# Fitting a nanobody to the loops and helices of a glutaredoxin domain

An exposed hydrophobic side chain gives a binder something to grip, but covering it can also strip water from the charges and backbone groups nearby, which then need new partners. That was the problem posed by this site on a glutaredoxin domain-containing protein from Bacillales, where oily and polar groups lay side by side. Every structure and effect reported here comes from computer prediction, not measurement.

The target sequence: MKITLYVSDHCESCEQVLRFFKEKDLIYEVLNVTFDQRKFDQMLSEGGIATPFIVMGSQTFHVFDRDKIEVFLNTAKP

The starting nanobody (VHH): QVQLVESGGGLVQAGDSLRVSCAGSGFTFSIDPMGWFRQAPGKEREFVASISSGGSTKYADSVRGRFTISRDNAESMMYLQMNSLKPEDTAVYYCAARAVRIVGGFRLPVGVYWGQGTQVTVSS

A model of the two together, with the target as the first chain:
């Protein structure tokens, strides 16, 4: 399952997601949108409004909700 | 000064419909996309729906088929039509607007504007 995390500078909740992803030993791509117009446009095309914006396969998370993400990861297993 | 003002919240019975609105004013930047979030007591704020300036929509699974987001770009309005309401839809509903600056054909992030919220309560 492909995981993409959109982040921006000076974003405490983005850091919380990064810590959570490392705790779960996930394989993910981080796209910082602060000064990268192409990455920012990519986030918007995926429906993102604010950072952090998390894409896991076809599922998106517009906020860091640890419980919902954990449920998704447990039910979306190989 | 930028303002987002939600309205239309209230107390309704399960199975009822309700329409909430978000009026935007004072924008000096392009707005794309806009969306609705909600927060129930003791829970994290969660995504409900979003709509691009071009009309493309996305919905949370929990509301798909029951809620409809729409947008009037000329009037700086966004709406959420909520049908078949359930007690679990009870929350404060917030509108959000992604502000961008367009310079030479590039979109630059400016920020996200949030409204103060409108309470929707669905009793059984």
């Amino acid at each position: 399952m492909k995981i993409t995390l959109y982040v921006s500078d000076h974003c405490e909740s983005c850091e919380q997601v990064l810590r959570f992803f490392k705790e779960k030993d996930l394989i993910y791509e981080v796209l910082n949108v602060t000064f990268d117009q192409r990455k920012f446009d990519q986030m918007l095309s995926e429906g993102g409004i604010a950072t952090p914006f998390i894409v896991m396969g076809s599922q998106t998370f517009h906020v860091f909700d640890r419980d919902k993400i954990e449920v998704f990861l447990n039910t979306a297993k190989p | 000064q930028v303002q987002l003002v939600e309205s239309g919240g209230g107390l309704v019975q399960a199975g009822d419909s309700l329409r909430v609105s978000c009026a935007g004013s004072g924008f000096t930047f392009s707005i794309d996309p806009m969306g609705w979030f909600r927060q129930a007591p003791g829970k994290e704020r969660e995504f409900v729906a979003s709509i691009s300036s071009g009309g493309s929509t996305k919905y949370a699974d929990s509301v798909r088929g029951r809620f409809t987001i729409s947008r009037d770009n000329a009037e700086s309005m966004m709406y959420l039509q909520m049908n078949s309401l359930k007690p679990e839809d009870t929350a404060v509903y917030y509108c959000a607007a992604r502000a961008v600056r367009i310079v030479g054909g590039f979109r630059l992030p400016v920020g996200v504007y949030w409204g103060q919220g409108t309470q929707v309560t669905v009793s059984s």

Residues are numbered sequentially along each chain, not by an antibody scheme. All mutations were in the binder, and each variant was built from and compared with the reference, the best design so far.

## CDR3 and its neighbours on the target's helix

Initially, the binder's third variable loop, CDR3, lay against target Gln37, Phe40, Asp41 and Leu44. Nearby, binder Pro33, Phe37, Arg98 and Val112 gathered around Ile49 in a target loop.

The first variant combined G35Q, R107F and L108V. Gly35 had grazed target Ile49, Arg107 had formed a salt bridge with target Asp41 and leaned on Leu44, and Leu108 had touched target Gln37. Predicted affinity declined from the reference. No reliable pose emerged, so the lost salt bridge was only one possible cause.

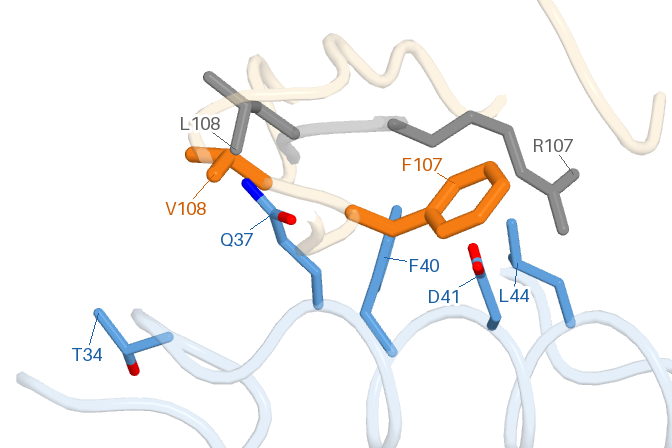
R107F and L108V overlaid on the reference pose near target Gln37, Asp41 and Leu44, with old side chains gray, new ones orange and target residues blue. Dashes in these pictures mark polar contacts in a single prediction; the discussion ignores those that don't recur across predictions.

G35S and R98Y changed the same glycine along with Arg98, which lay against target Phe40 and Ile49 and hydrogen-bonded to the Ile49 backbone. With this pair, affinity was expected to decrease. The binder's placement became uncertain, perhaps because a rigid ring fitted poorly where a flexible chain had been.

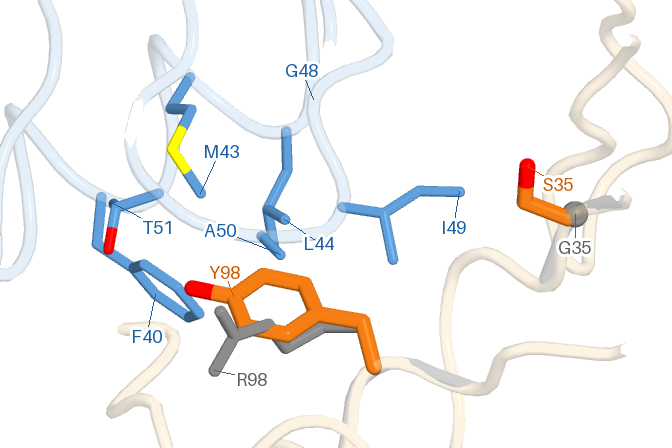
R98Y and G35S overlaid near target Phe40 and Ile49.

S50P and F106L replaced a CDR2 serine that brushed target Gly47 and Ile49 and a CDR3 ring resting on target Gln37. The prediction left the binder holding less tightly, with no dependable contacts to inspect. Proline restricts the backbone and lacks an amide hydrogen, which may have disturbed the start of CDR2.

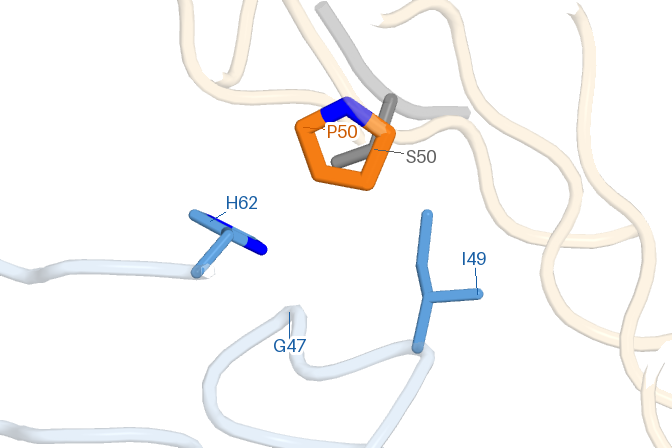
S50P overlaid near target Gly47, Ile49 and His62.

D32H, R107S and L108I altered an aspartate just within reach of target Leu44, the arginine paired with target Asp41, and the leucine beside target Gln37. Against the reference, modelled binding was judged worse. The pose was unresolved, although serine could not have preserved the salt bridge.

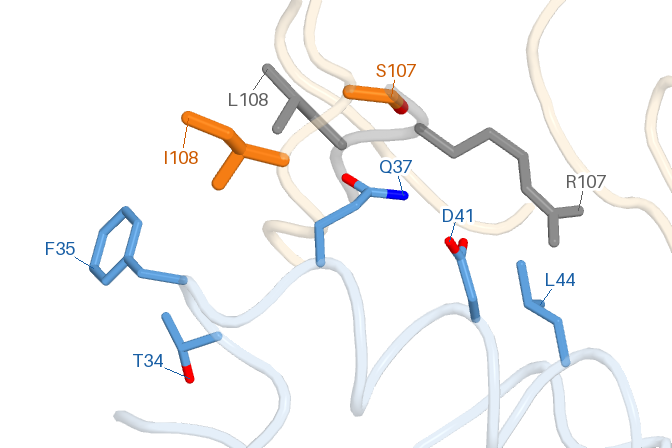
R107S and L108I beside target Gln37, Asp41 and Leu44.

S50F enlarged the serine near target Gly47 and Ile49, while P109S removed a proline that sat against target Phe40. Together they seemed to diminish predicted affinity. No clear complex formed, and losing the proline may have cost both a nonpolar contact and some loop rigidity.

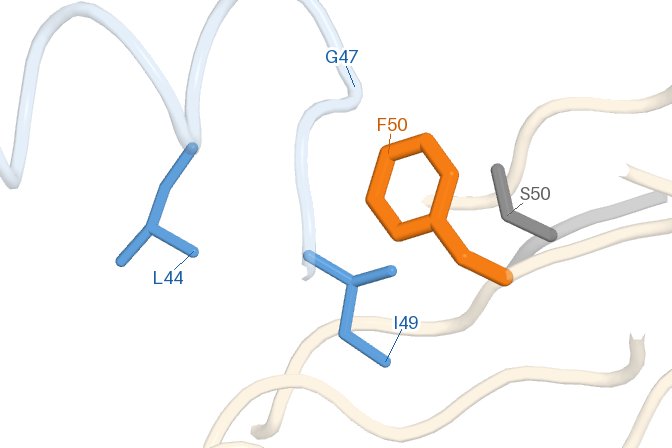
S50F beside target Leu44, Gly47 and Ile49.

R98L and R107S exchanged two arginines, one bonded to the target's Ile49 backbone and the other to its Asp41. Computed affinity fell below the reference. The binder had no settled position, possibly because these replacements offered too little in return for the polar links.

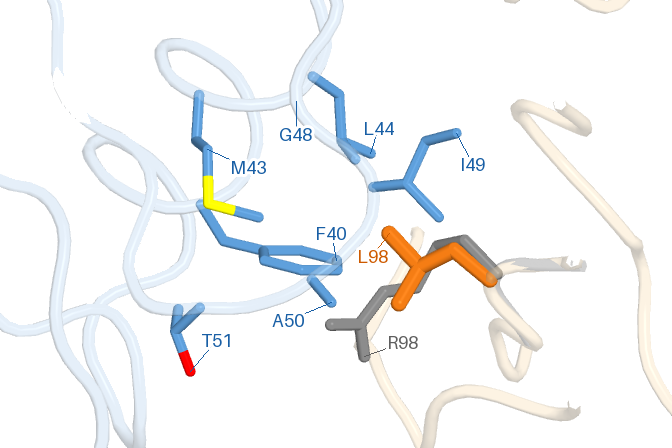
R98L overlaid near target Phe40, Met43 and Ile49.

K58D reversed the charge of a lysine touching target Glu46 and Gly47, while R107P and L108G replaced the stretch facing target Asp41, Leu44 and Gln37. Affinity was forecast to drop. There was no trustworthy pose, but repulsion from target Glu46 and a distorted CDR3 were both plausible.

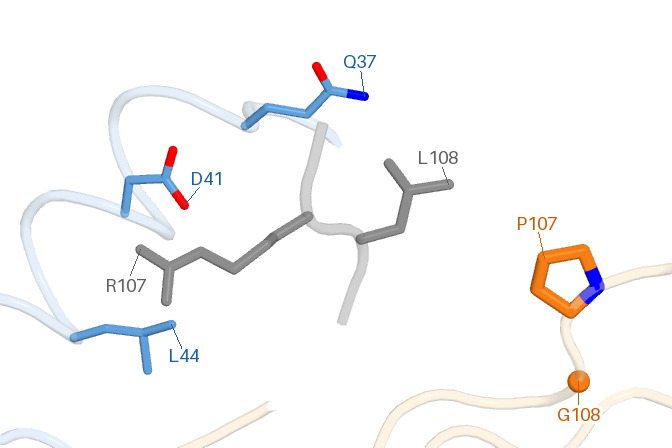
R107P and L108G overlaid near target Gln37, Asp41 and Leu44.

## Around target Ile49 and Phe40

P33H, A99V and V103L changed the CDR1 proline resting on target Ile49 and two CDR3 residues with no lasting target contact. In the model, this probably loosened binding. The new contacts could not be established. Pro33 was the natural suspect, though the other mutations could have reshaped CDR3.

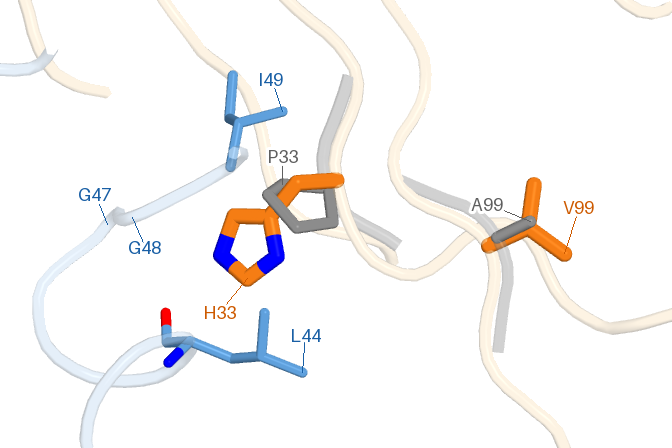
P33H and A99V overlaid near target Leu44 and Ile49.

R107V shortened the side chain reaching target Asp41 and Leu44, and V112M lengthened the one against target Ile49 and Ala50. Predicted binding came out worse than the reference. Without a convincing pose, the lost charge could not be distinguished from an awkward fit for methionine.

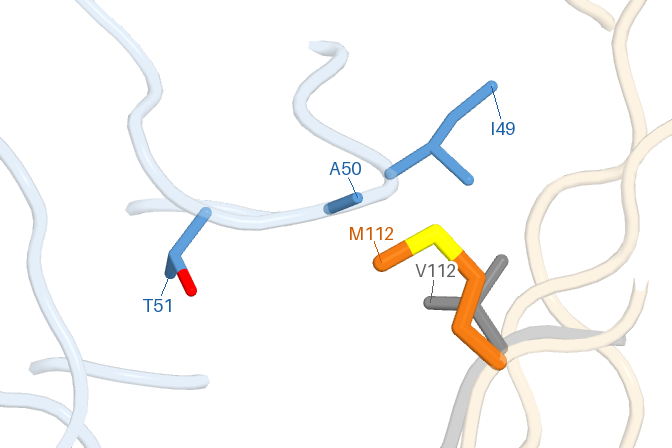
V112M overlaid near target Ile49, Ala50 and Thr51.

A96R, F106M and P109A affected a faint contact with target Ile49 and firmer ones with target Gln37 and Phe40, respectively. The combination appeared to weaken computed affinity, and the complex was poorly defined. Arginine may have crowded the space alanine had occupied, or CDR3 may have missed its proline.

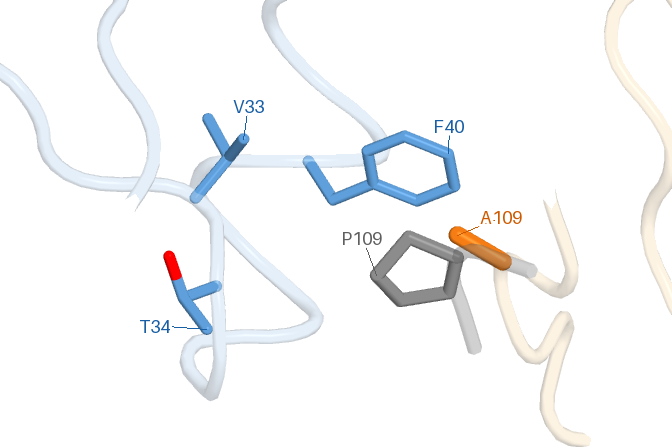
P109A overlaid near target Val33, Thr34 and Phe40.

P33L and K58D revisited the proline on target Ile49 and the lysine beside target Glu46 and Gly47. The prediction was a decline in affinity, with no firm binding orientation. Leucine kept position 33 nonpolar, so its shape or the accompanying charge reversal may have been responsible.

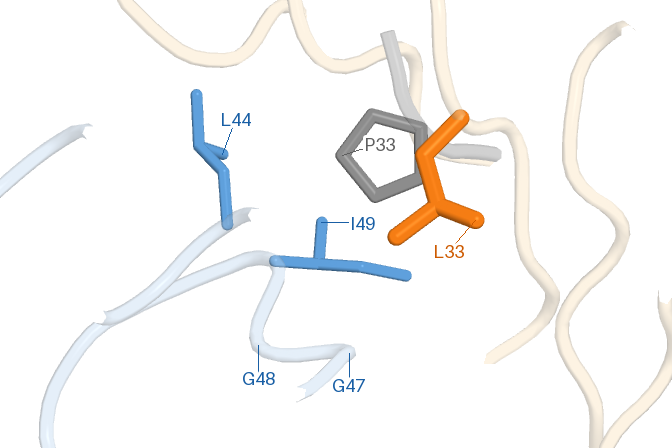
P33L beside target Leu44, Gly47 and Ile49.

P33D and S50G changed that proline together with the serine skimming target Gly47 and Ile49. With both in place, affinity was expected to fall. The geometry remained uncertain, but a carboxylate would be costly to bury against isoleucine, and glycine could have made CDR2 more flexible.

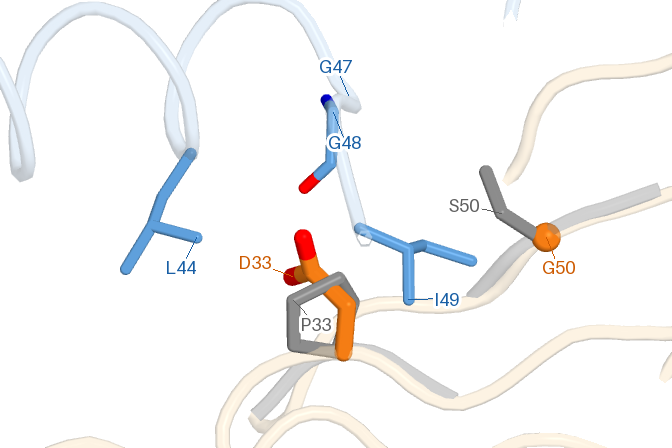
P33D and S50G overlaid near target Gly47, Gly48 and Ile49.

G35K added a long, charged side chain where glycine had scarcely reached target Ile49, and V100F enlarged a valine touching target Phe40. The modelled binder held less tightly and could not be placed reliably. Glutamine, serine and lysine at position 35 had now all accompanied declines, suggesting limited room, although none was tested alone.

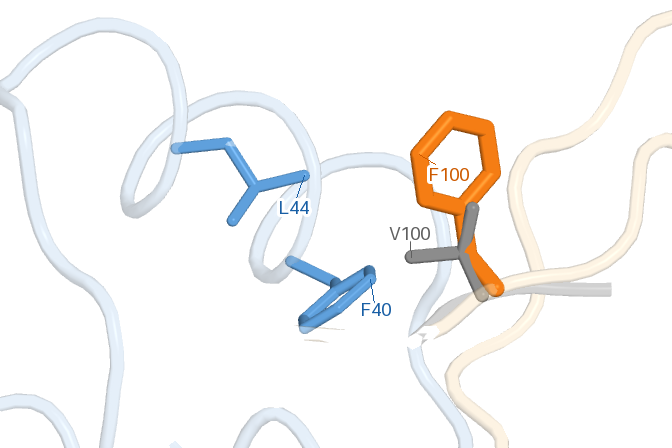
V100F overlaid near target Phe40 and Leu44.

R98V, R107L and V112F made CDR3 more hydrophobic. Arg98 had engaged target Phe40 and Ile49, Arg107 target Asp41 and Leu44, and Val112 target Ile49 and Ala50. Predicted binding was judged far better, and this variant became the reference, carrying all three mutations forward.

The pose shifted. Binder Val98, Leu107 and Phe112 all met target Phe40, and Phe112 also reached target Ser8 and Val33. Binder Phe37 gained target Ala50, while binder Phe47 and Ser50 settled against target Ile49. In exchange, the binder gave up its Glu46 salt bridge to target Lys68, its Phe37 contact with target His62 and its Val100 contact with target Phe40.

A nonpolar cluster around target Phe40 probably outweighed the lost polar bonds. Earlier replacements of these arginines, including hydrophobic ones, had accompanied declines, so the gain could be credited only to this particular combination.

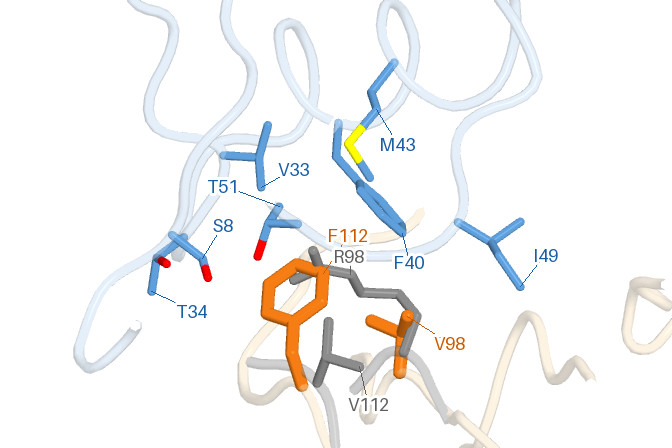
V112F and R98V near target Ser8, Val33 and Phe40, with the old binder laid onto the new pose.

## The target loops at Phe35 and Thr51

K58Y, P109I and F112V came next. In the new reference, Lys58 touched target Gly47, Pro109 lay on target Phe40 and shared a backbone-to-backbone hydrogen bond with target Phe35, and Phe112 spanned target Ser8, Val33 and Phe40. The mutations seemed to diminish predicted affinity sharply, leaving no credible pose. Restoring valine may have opened a gap, while isoleucine may have altered the backbone shape presented to target Phe35.

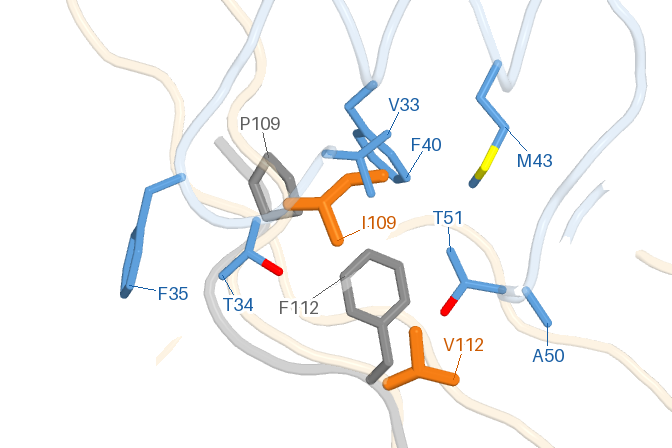
P109I and F112V overlaid near target Val33, Phe35 and Phe40.

P109N and F112L changed the same two partners of target Phe40 while sparing Lys58. Computed affinity fell far below the reference, again without a defined complex. A large loss therefore did not require mutating the lysine. Removal of Pro109 was a recurring suspect, but its effect could not be separated from that of position 112.

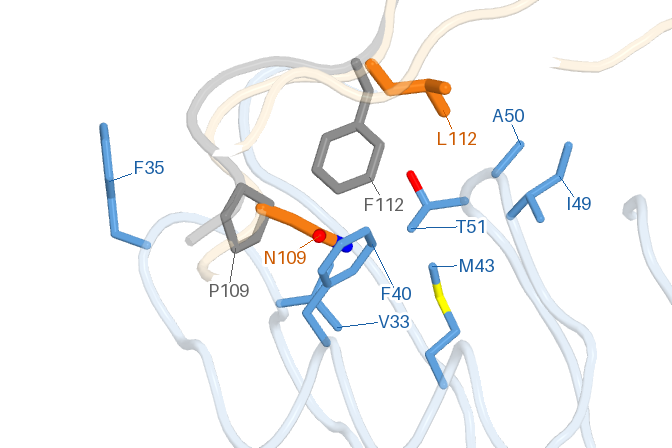
F112L and P109N overlaid near target Val33, Phe35 and Phe40.

S50R lengthened the serine resting on target Ile49, and F112S swapped the ring against target Ser8, Val33 and Phe40 for a small hydroxyl-bearing side chain. With these mutations, affinity was predicted to increase. Both were kept in the new reference.

Binder Arg50 lay along target Leu44 and Ile49 and hydrogen-bonded to the Leu44 backbone. Binder Ser112 touched target Ala50 and hydrogen-bonded to both the backbone and side chain of target Thr51. The pose moved again: binder Pro33 left target Ile49 and gained Phe40, binder Phe37 traded target Ala50 and Val63 for His62, and the backbone of binder Lys43 bonded to target Lys68.

Well-placed hydrogen bonds may have more than repaid the lost aromatic contacts, though neither mutation was isolated. Arginine plausibly suited this spot because its stem could cover nonpolar surface while its tip reached a backbone oxygen. Proline, phenylalanine and glycine, tried there in the starting design, could not do both.

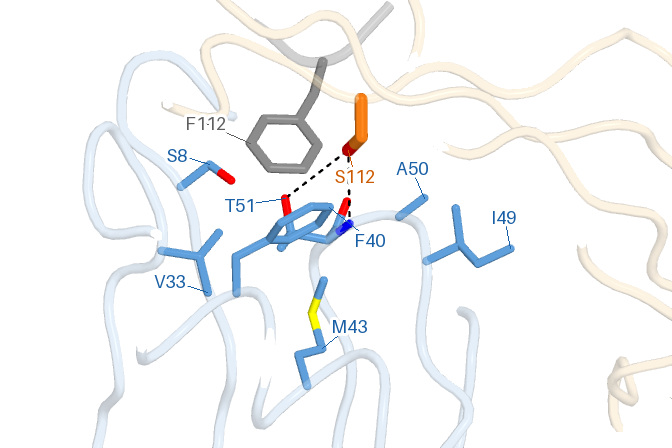
F112S beside target Val33, Phe40, Ala50 and Thr51.

P33L, P109S and S112N replaced the proline against target Phe40 and Leu44, the proline against target Phe35 and Phe40, and the serine bonded to target Thr51. The prediction left the binder holding far less tightly, so the reference stood. No usable pose showed why. Losing both prolines could have loosened two loops, and asparagine may have been too long to reproduce serine's hydrogen bonds.

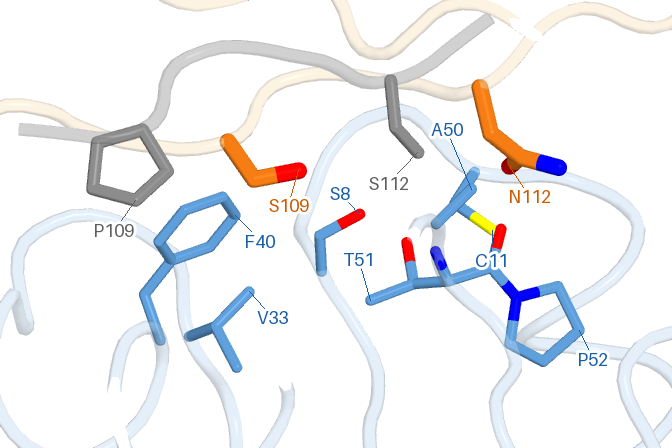
P109S and S112N beside target Val33, Phe40, Ala50 and Thr51.

## The whole interface

The best design overall carried S50R, R98V, R107L and V112S relative to the start. Its predicted binding was far better than the starting nanobody's, and its interface was modelled with confidence.

Its sequence: QVQLVESGGGLVQAGDSLRVSCAGSGFTFSIDPMGWFRQAPGKEREFVARISSGGSTKYADSVRGRFTISRDNAESMMYLQMNSLKPEDTAVYYCAAVAVRIVGGFLLPVGSYWGQGTQVTVSS

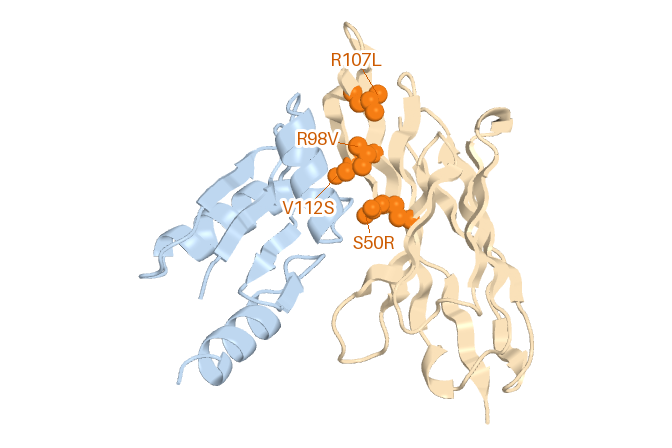
The whole final complex, with the target pale blue, the binder pale orange and the side chains that differ from the start as orange spheres.

For this target, the predictions favored a nonpolar centre over its Phe40 and Ile49, supplied by binder Pro33, Phe37, Ala96, Val98 and Pro109. Binder Arg101, Leu108, Pro109 and Val110 covered target Phe35, with Pro109 also bonding backbone to backbone. The framework contributed too, notably binder Trp114 against target Ala50, His62 and Val63.

Around that centre, they favored hydrogen bonds of the appropriate reach: a long arginine at binder position 50 for the target's Leu44 backbone, and a short serine at 112 for its Thr51. Compact valine at 98 and leucine at 107 belonged to the preferred combination, although Leu107 ended up contributing a backbone hydrogen bond to target Gln37. The starting salt bridges were dispensable in that setting.

The predictions argued against replacing binder Pro33 or Pro109, enlarging binder Gly35, or putting aspartate at binder position 58. Each warning came from variants with several mutations and so remains an inference. The favored design kept those prolines, fitted compact nonpolar side chains to the target's hydrophobic patch, and gave the nearby backbone hydrogen-bond partners.